Designing a minibinder against a Clostridioides difficile Fic protein

The target is a Fic family protein from Clostridioides difficile.

Target sequence: MHFYFVYVHPFSDGNGRTSRALSYLYLIDKGYDTFKEFSISYMISKNRTKYYKAILDVENKGNNLTVFIEFMLKSIIQSINEMRNMHDRKSLESILKEELFENDITLSATEEHILKYICNKDNYSMTLENYIKKNKSRYLKAGIKEIELVDQLMEVFNNLEEIEILSKEKNIYKVNDKYLKMLDID

Starting binder sequence: MFEELKEEIKKEKKKLKKRLSSRKKKYNNGENYFYRKEFKAFIEIAEFLLELAEFMKEIAEEEEED

Predicted complex (target, then binder):
């Protein structure tokens, strides 16, 4: 309902085009306060340098609002993609947990960590080498010696492949396609 | 310029509509409601920004004709 304020005639200001556009953006921001700010604020925090540059470009380029609108549109599209990916990851985790439960399979803490980690990767895939590189400290802190780590994790990945939770193509492990097909994705 | 972004927003809106009609809802219960509300708001904001940009372009073209 705040948008009914925008019926004020556009010729009331001396610099009417820019002033009207800024008034509309101000009202959008106020009208979506309850939508908060976590989603839009999160978007801005992830692209902080670009956000400040977009503001500076408006001032430096004669208050050309087009640059700011373009930044906002690109940021919104990025946020939509990130939120969709987060939702799909949570759905995939739920699918895998339900399948394991229905088949009386209990995962170790290491196996659970691997599944949560791979569900957060692009295309739900990764190499053993990259997993070790990013998660080595977790296992060293748990007391596993570095020289034993590769062999132990390779055994765990192979077990996940044998029960068909993961599949392997060359050196890339991926969540098995039969579970990916169960996602509600476009 | 904005034409590429318009097409991207249109694609995202189409993806949202498809997900709202999905028969696989048992994996999307409470999170499906949050997903719909959040993404719908983003789409509405983006569509408003596109309308605002066209409004500003029309005003600028009218002033140049004079």
């Amino acid at each position: 309902m705040h948008f009914y304020f925008v019926y004020v005639h556009p010729f009331s200001d001396g610099n009417g085009r820019t002033s009207r556009a800024l008034s509309y953006l101000y009202l959008i921001d106020k009208g979506y306060d309850t939508f908060k700010e976590f989603s839009i604020s999160y978007m801005i925090s992830k692209n902080r340098t670009k956000y400040y540059k977009a503001i500076l470009d408006v001032e430096n380029k004669g208050n050309n609002l087009t640059v700011f609108i373009e930044f906002m549109l690109k940021s919104i599209i990025q946020s939509i993609n990130e939120m969709r990916n987060m939702h799909d990851r949570k759905s995939l985790e739920s699918i895998l947990k339900e399948e394991l439960f229905e088949n009386d399979i209990t995962l170790s803490a290491t196996e659970e960590h691997i599944l949560k980690y791979i569900c957060n990767k692009d295309n739900y895939s990764m190499t053993l080498e990259n997993y070790i590189k990013k998660n080595k400290s977790r296992y060293l802190k748990a007391g596993i010696k570095e020289i034993e780590l590769v062999d132990q994790l390779m055994e765990v990945f192979n077990n996940l492949e044998e029960i068909e939770i993961l599949s392997k193509e060359k050196n890339i492990y991926k969540v098995n396609d039969k579970y990916l097909k169960m996602l509600d994705i476009d | 310029m904005f034409e590429e972004l318009k097409e991207e927003i249109k694609k995202e809106k189409k993806k949202l509509k498809k997900r709202l009609s999905s028969r696989k809802k048992k994996y999307n219960n409470g999170e499906n409601y949050f997903y719909r509300k959040e993404f719908k708001a983003f789409i509405e904001i983006a569509e408003f920004l596109l309308e605002l940009a066209e409004f500003m372009k029309e005003i600028a073209e009218e002033e140049e004709e004079d």

Nothing here is measured in an experiment: every structure and every effect on binding is a computed prediction.

1. What follows from mutating binder Ser21 to Ala and Ser22 to Lys, when the first has no lasting target contact and the second only grazes target Asp184? The candidate comes out ahead of the starting design in the prediction and becomes the current lead, carrying both mutations forward. Ala21 remains out of contact and Lys22 still only grazes Asp184, so the contacts do not explain the gain.

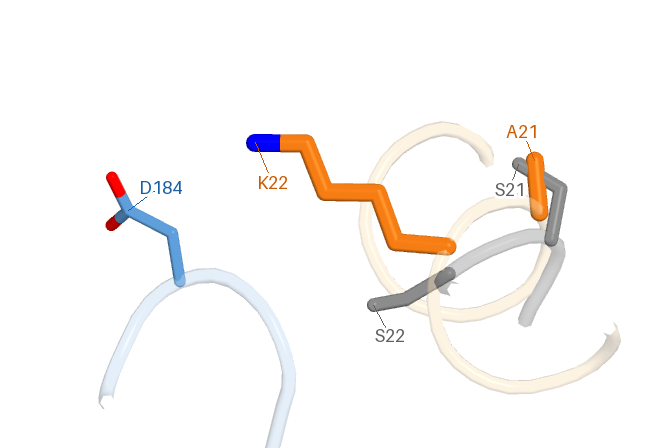
Binder Ser21 to Ala and Ser22 to Lys with target Asp184, showing old side chains in gray, new ones in orange and target residues in blue. Only one of the repeated predictions is pictured each time, with dashes for its possible hydrogen bonds; some don't hold up in repeat predictions, and the text doesn't count them.

2. Binder Tyr35 rests on target His87, and Leu50 on target Leu73, so how do Tyr35 to His and Leu50 to Ala fare together? They come out far behind the current lead. No reliable binding position is predicted. Both side chains shrink and probably give up useful packing, though their effects cannot be separated.

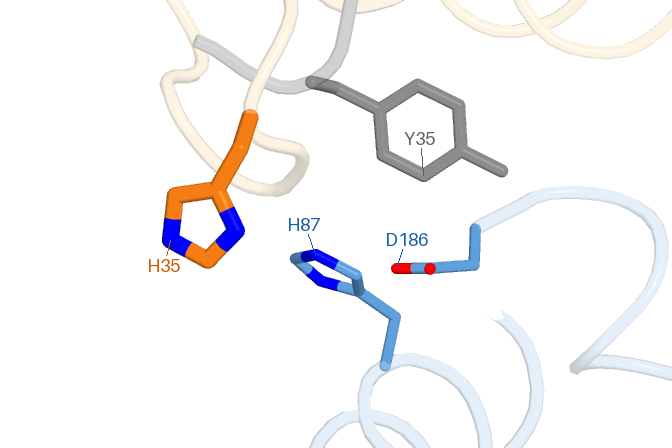
Binder Tyr35 to His, overlaid on the earlier pose, with target His87 and Asp186.

3. What does binder Glu12 to Asp do, given that the glutamate lies against target Ile80 and forms a salt bridge with target Arg84? The prediction puts this candidate far behind. Its placement on the target becomes uncertain. Aspartate keeps the charge but is one carbon shorter, which suggests that reach toward Arg84 matters.

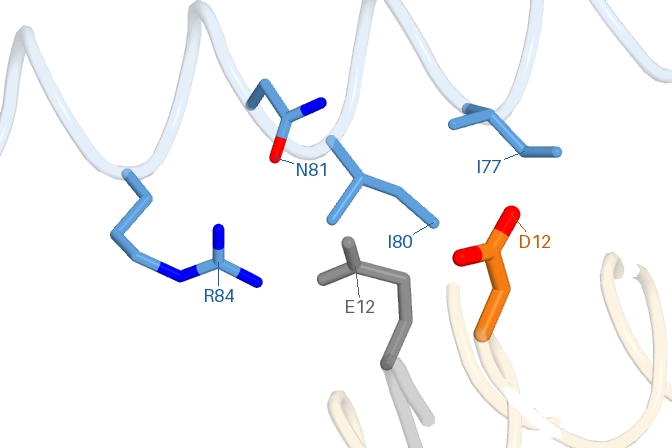
Binder Glu12 to Asp, overlaid on the earlier pose, with target Ile77, Ile80, Asn81 and Arg84.

4. Binder Arg19 pairs with target Asp88 but presses against the target's positive Arg84, while binder Glu31 has no steady partner. What comes of Arg19 to His with Glu31 to Leu? The candidate comes out ahead, and both mutations join the current lead. The binder shifts: His19 packs against target Arg84 and His87, hydrogen bonding to the latter, and Leu31 meets target His87, Lys90 and Ser91. Reduced repulsion and added packing may both contribute.

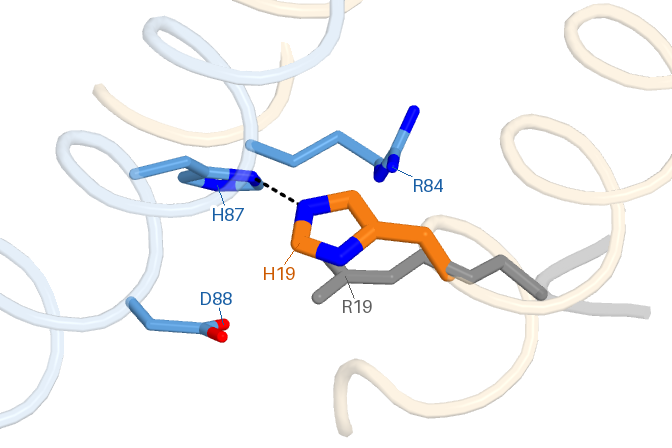
Binder Arg19 to His with target Arg84, His87 and Asp88.

5. Binder Phe42 sits against target Ile76, Ser79, Ile80 and Met83, and binder Phe55 against target Tyr24 and Leu27. Where do Phe42 to His and Phe55 to Ile leave the design? It falls far behind in the prediction, with no dependable bound arrangement. A polar histidine probably suits that largely hydrophobic patch poorly, but losing the ring at position 55 may also count.

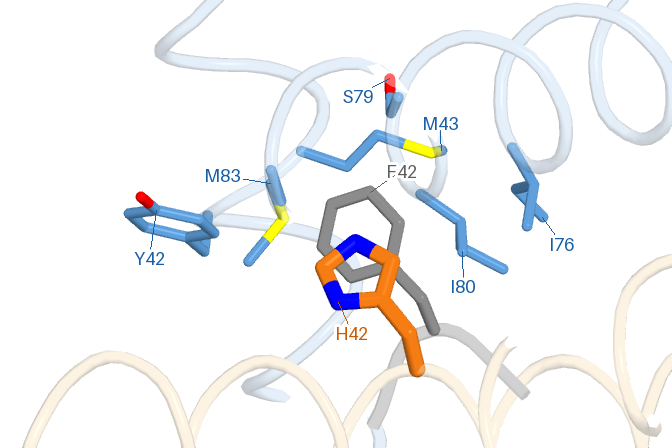
Binder Phe42 to His, overlaid on the earlier pose, with target Ile76, Ser79, Ile80 and Met83.

6. How does the binder respond to Leu20 to Ile and Phe48 to Asp, where the leucine brushes target His87 and the phenylalanine contacts target Ile28 and Phe35? It comes out about level, and the current lead stays. Neither new residue holds a contact. The binder repositions, bringing Tyr35 against target Arg84 and Ala41 against target Lys36, which may offset the losses.

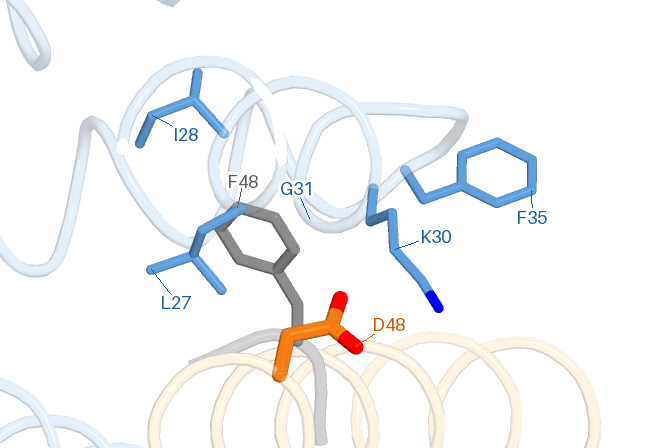
Binder Phe48 to Asp with target Leu27, Ile28 and Phe35.

7. Binder Lys24, in the loop between the helices, has no regular contact, while Glu63 forms a salt bridge with target Arg20. What is the effect of Lys24 to Ser and Glu63 to Phe? The prediction is roughly a tie, and neither is kept. In a shifted pose, Ser24 touches target Asp184 and makes a backbone-to-backbone hydrogen bond with target Leu183, while Phe63 finds no partner. The loop's gains may balance the lost bridge.

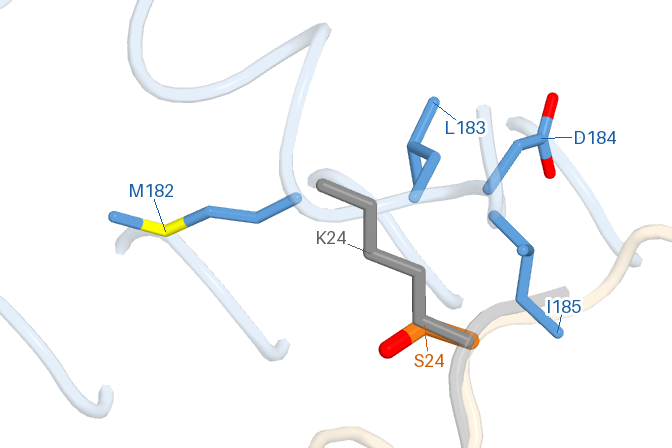
Binder Lys24 to Ser with target Met182, Leu183, Asp184 and Ile185, the old binder overlaid on the new pose.

8. Binder Tyr35 now contacts target Met83, Met86 and His87, and binder Met56 contacts target Leu65. What happens with Tyr35 to Leu and Met56 to Gln? This candidate comes out behind. The pose shifts, and Gln56 hydrogen bonds to target Thr66 and the Leu65 backbone, but Leu35 does not reach target Met83. The new bonds apparently fail to repay the lost packing.

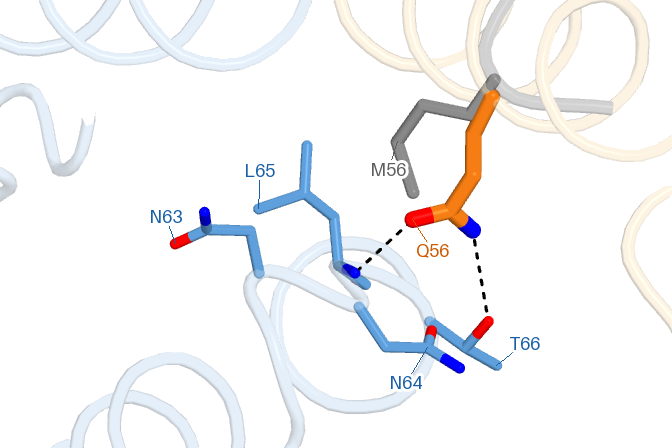
Binder Met56 to Gln with target Asn64, Leu65 and Thr66, the old binder overlaid on the new pose.

9. Binder Phe2 nestles among target Thr66, Ile69, Glu70 and Leu73, while binder Asn28 hydrogen bonds to target Ser91 and Ser94. How do Phe2 to Leu and Asn28 to Pro compare with the current lead? They land far behind, and the complex cannot be modelled with confidence. Leucine offers less surface, and proline removes the side-chain amide and constrains the loop, so either could be responsible.

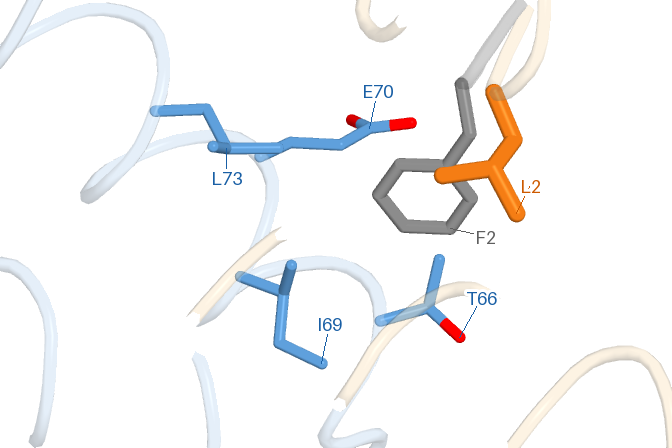
Binder Phe2 to Leu, overlaid on the earlier pose, with target Thr66, Ile69, Glu70 and Leu73.

10. On the binder's second helix, Glu38 leans on target Met83, so what does Glu38 to Ile bring? It comes out ahead in the prediction and enters the current lead. Ile38 keeps Met83 and adds target Phe35 and Phe38, while binder Phe34, Lys37 and Ala41 also close on target Phe35. A hydrophobic side chain likely suits this nonpolar patch better than a carboxylate does.

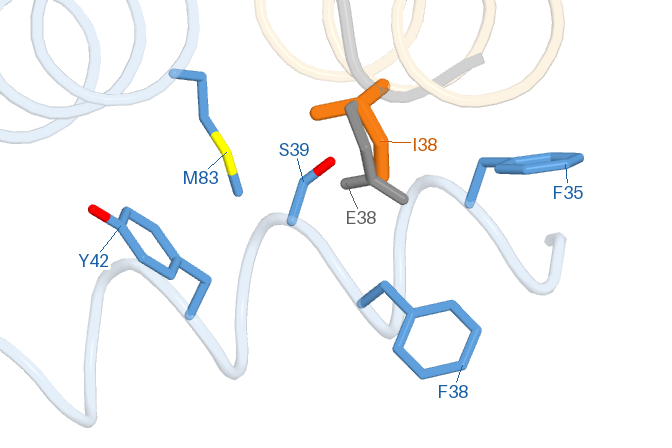
Binder Glu38 to Ile with target Phe35, Phe38 and Met83.

11. Binder Ala41 touches target Phe35 and Lys36, so how does Ala41 to Met turn out? The prediction places it behind. Met41 retains only Phe35, and binder Phe34 and Lys37 lose their hold on that ring. The longer side chain may be too bulky for this close approach.

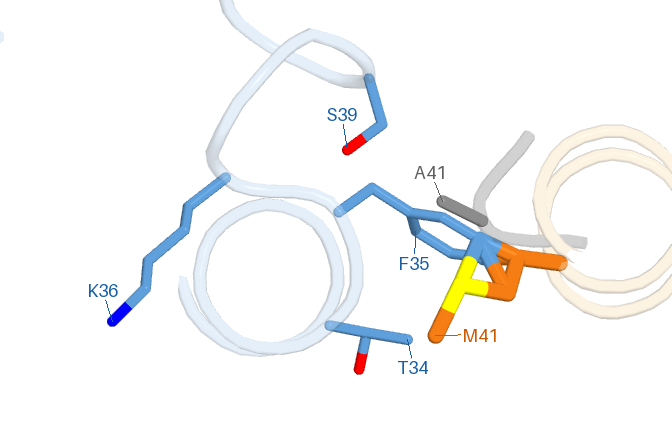
Binder Ala41 to Met with target Thr34, Phe35, Lys36 and Ser39.

12. What results from binder Ala46 to Met and Glu62 to Val, when the alanine meets target Ile76 and the glutamate forms a salt bridge with target Arg17? The pair comes out behind. Met46 spreads across target Leu73, Ile76 and Ile80, but binder Phe2 loses target Glu70 and Leu73, and Val62 has no partner. Crowding, the missing salt bridge or both could explain the result.

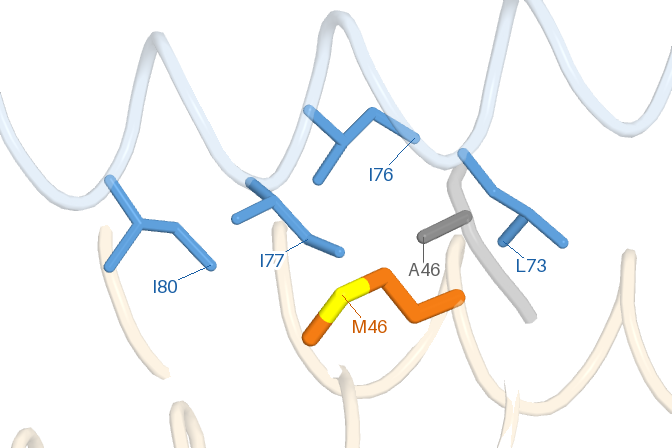
Binder Ala46 to Met with target Leu73, Ile76, Ile77 and Ile80.

13. With binder Lys37 against target Phe35 and Ala46 against target Ile76, what do Lys37 to Gly and Ala46 to Leu do? The candidate finishes far behind in the prediction. Gly37 loses contact, Leu46 meets target Ile80 instead, and binder Phe2 comes away from target Ile69 and Glu70. Bulk at position 46 may again disturb the fit, and glycine may destabilize the helix.

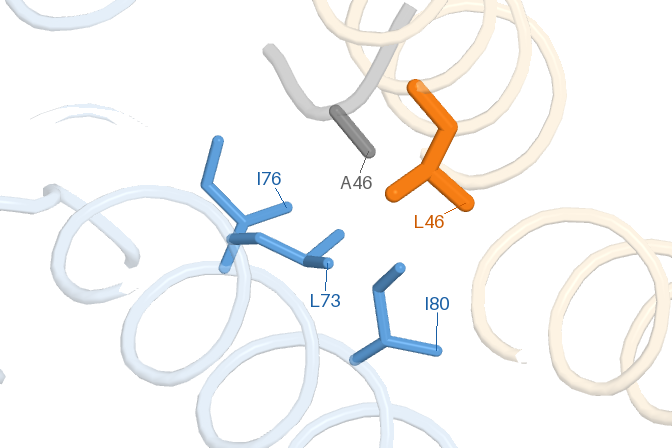
Binder Ala46 to Leu with target Leu73, Ile76 and Ile80.

14. Binder Glu44 forms a salt bridge with target Lys36, so where does Glu44 to Arg place? It comes out behind the current lead. Arg44 merely skims target Phe35, and binder Phe34, Lys37 and Ile38 all lose that residue. Reversing the charge beside Lys36 probably loosens the surrounding patch.

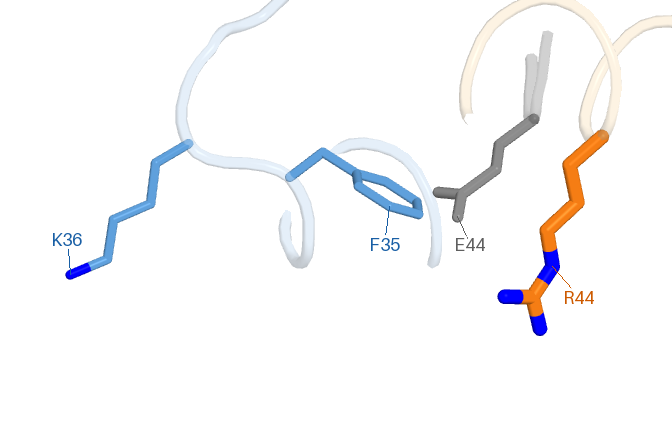
Binder Glu44 to Arg with target Phe35 and Lys36.

15. Binder Lys15 lies against target Arg84, placing two positive charges close together. What does Lys15 to Asp change? The candidate comes out about even and is not adopted. Asp15 hardly reaches Arg84, binder Leu16 loses that contact, and binder Phe39 loses target Ile80. Any relief from repulsion may be cancelled by poorer packing.

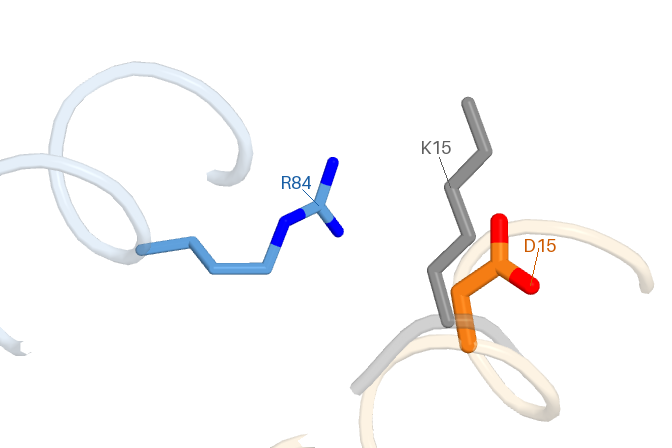
Binder Lys15 to Asp with target Arg84.

16. In the binder's loop, Tyr27 rests on target Ile95, so how does Tyr27 to Phe fare? It ends up behind in the prediction. Phe27 keeps Ile95 and adds target Met182, so its own contacts do not explain the drop. Losses elsewhere may matter, as binder Asn28 stops packing against target Ser91 and binder Phe34 and Lys37 leave target Phe35.

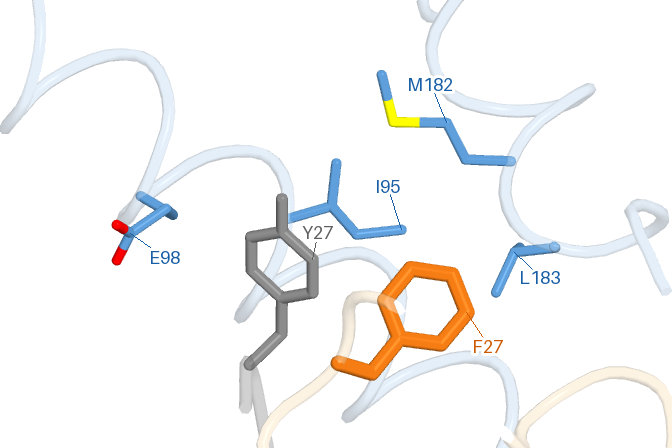
Binder Tyr27 to Phe with target Ile95, Glu98, Met182 and Leu183.

17. Binder Glu12 now touches target Ile77 and still pairs with target Arg84. What follows from Glu12 to Lys? The candidate comes out far behind, without a trustworthy docked position. Lysine likely turns attraction into repulsion. Together with the aspartate result, this suggests that the position needs both negative charge and length.

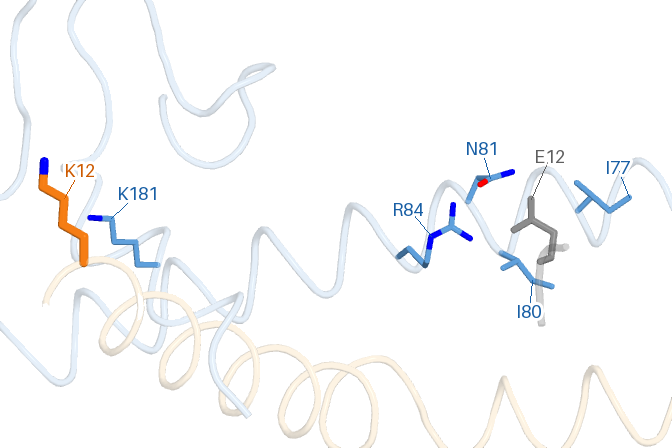
Binder Glu12 to Lys, overlaid on the earlier pose, with target Ile77, Ile80, Asn81 and Arg84.

18. Binder Phe2 contacts target Thr66, Ile69, Glu70 and Leu73, and binder Phe39 contacts target Ile80, Met83 and Arg84. What comes of Phe2 to Leu with Phe39 to Ala? The prediction leaves this candidate behind. Leu2 only brushes Glu70 and Leu73, and Ala39 makes no lasting contact. Lost aromatic packing is the likely cause, though neither mutation is tested alone.

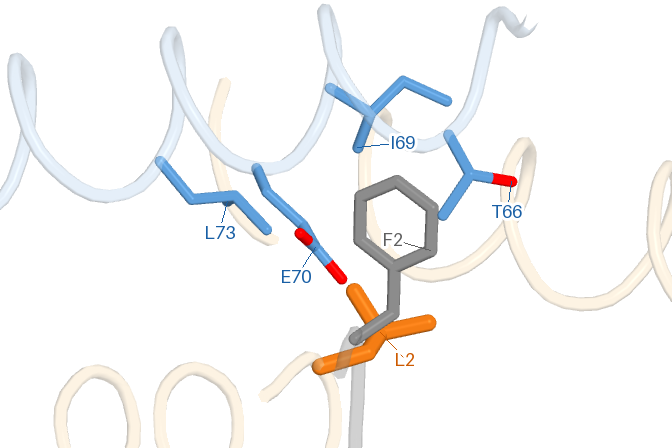
Binder Phe2 to Leu with target Thr66, Ile69, Glu70 and Leu73.

The best design overall is candidate 10, which carries Arg19 to His, Ser21 to Ala, Ser22 to Lys, Glu31 to Leu and Glu38 to Ile. It comes out far ahead of the starting design in the prediction, and its interface is modelled with confidence.

Final binder sequence: MFEELKEEIKKEKKKLKKHLAKRKKKYNNGLNYFYRKIFKAFIEIAEFLLELAEFMKEIAEEEEED

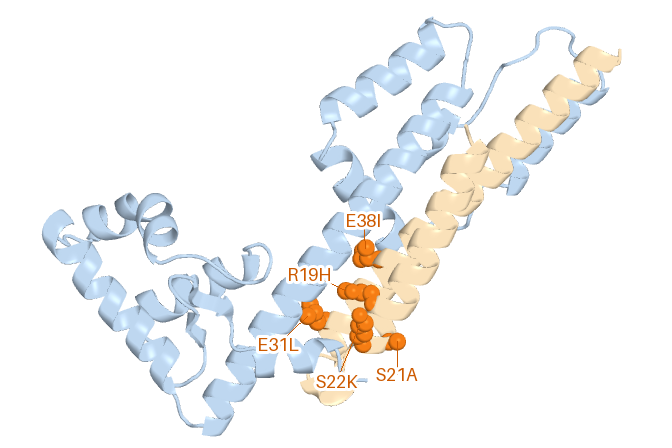
The whole final complex, with the target in pale blue, the binder in pale orange and side chains that differ from the start as orange spheres.

The predictions favor a binder that covers the target's helical stripe of Ile69, Leu73, Ile76, Ile80 and Met83 with large hydrophobic side chains. Binder Phe2, Tyr35, Phe39 and Phe42 supply rings here, supported by Ile45, Leu49 and Leu50, although the evidence for the rings comes from paired mutations. Single mutations support a hydrophobic Ile38 beside target Phe35 and Phe38, a small Ala41, and Tyr27 in the binder's loop. They also favor glutamate at binder position 12, facing target Arg84, and at 44, facing target Lys36. Binder His19 and Leu31 are favored as a pair around target His87, while Ala21 and Lys22 help together for no evident structural reason.

The predictions argue against shortening binder Glu12, reversing the charge at 12 or 44, trimming the core aromatic residues, and adding bulk at 41 or, less certainly, 46. A new contact is not enough by itself, because several candidates gain one, lose packing elsewhere and come out behind.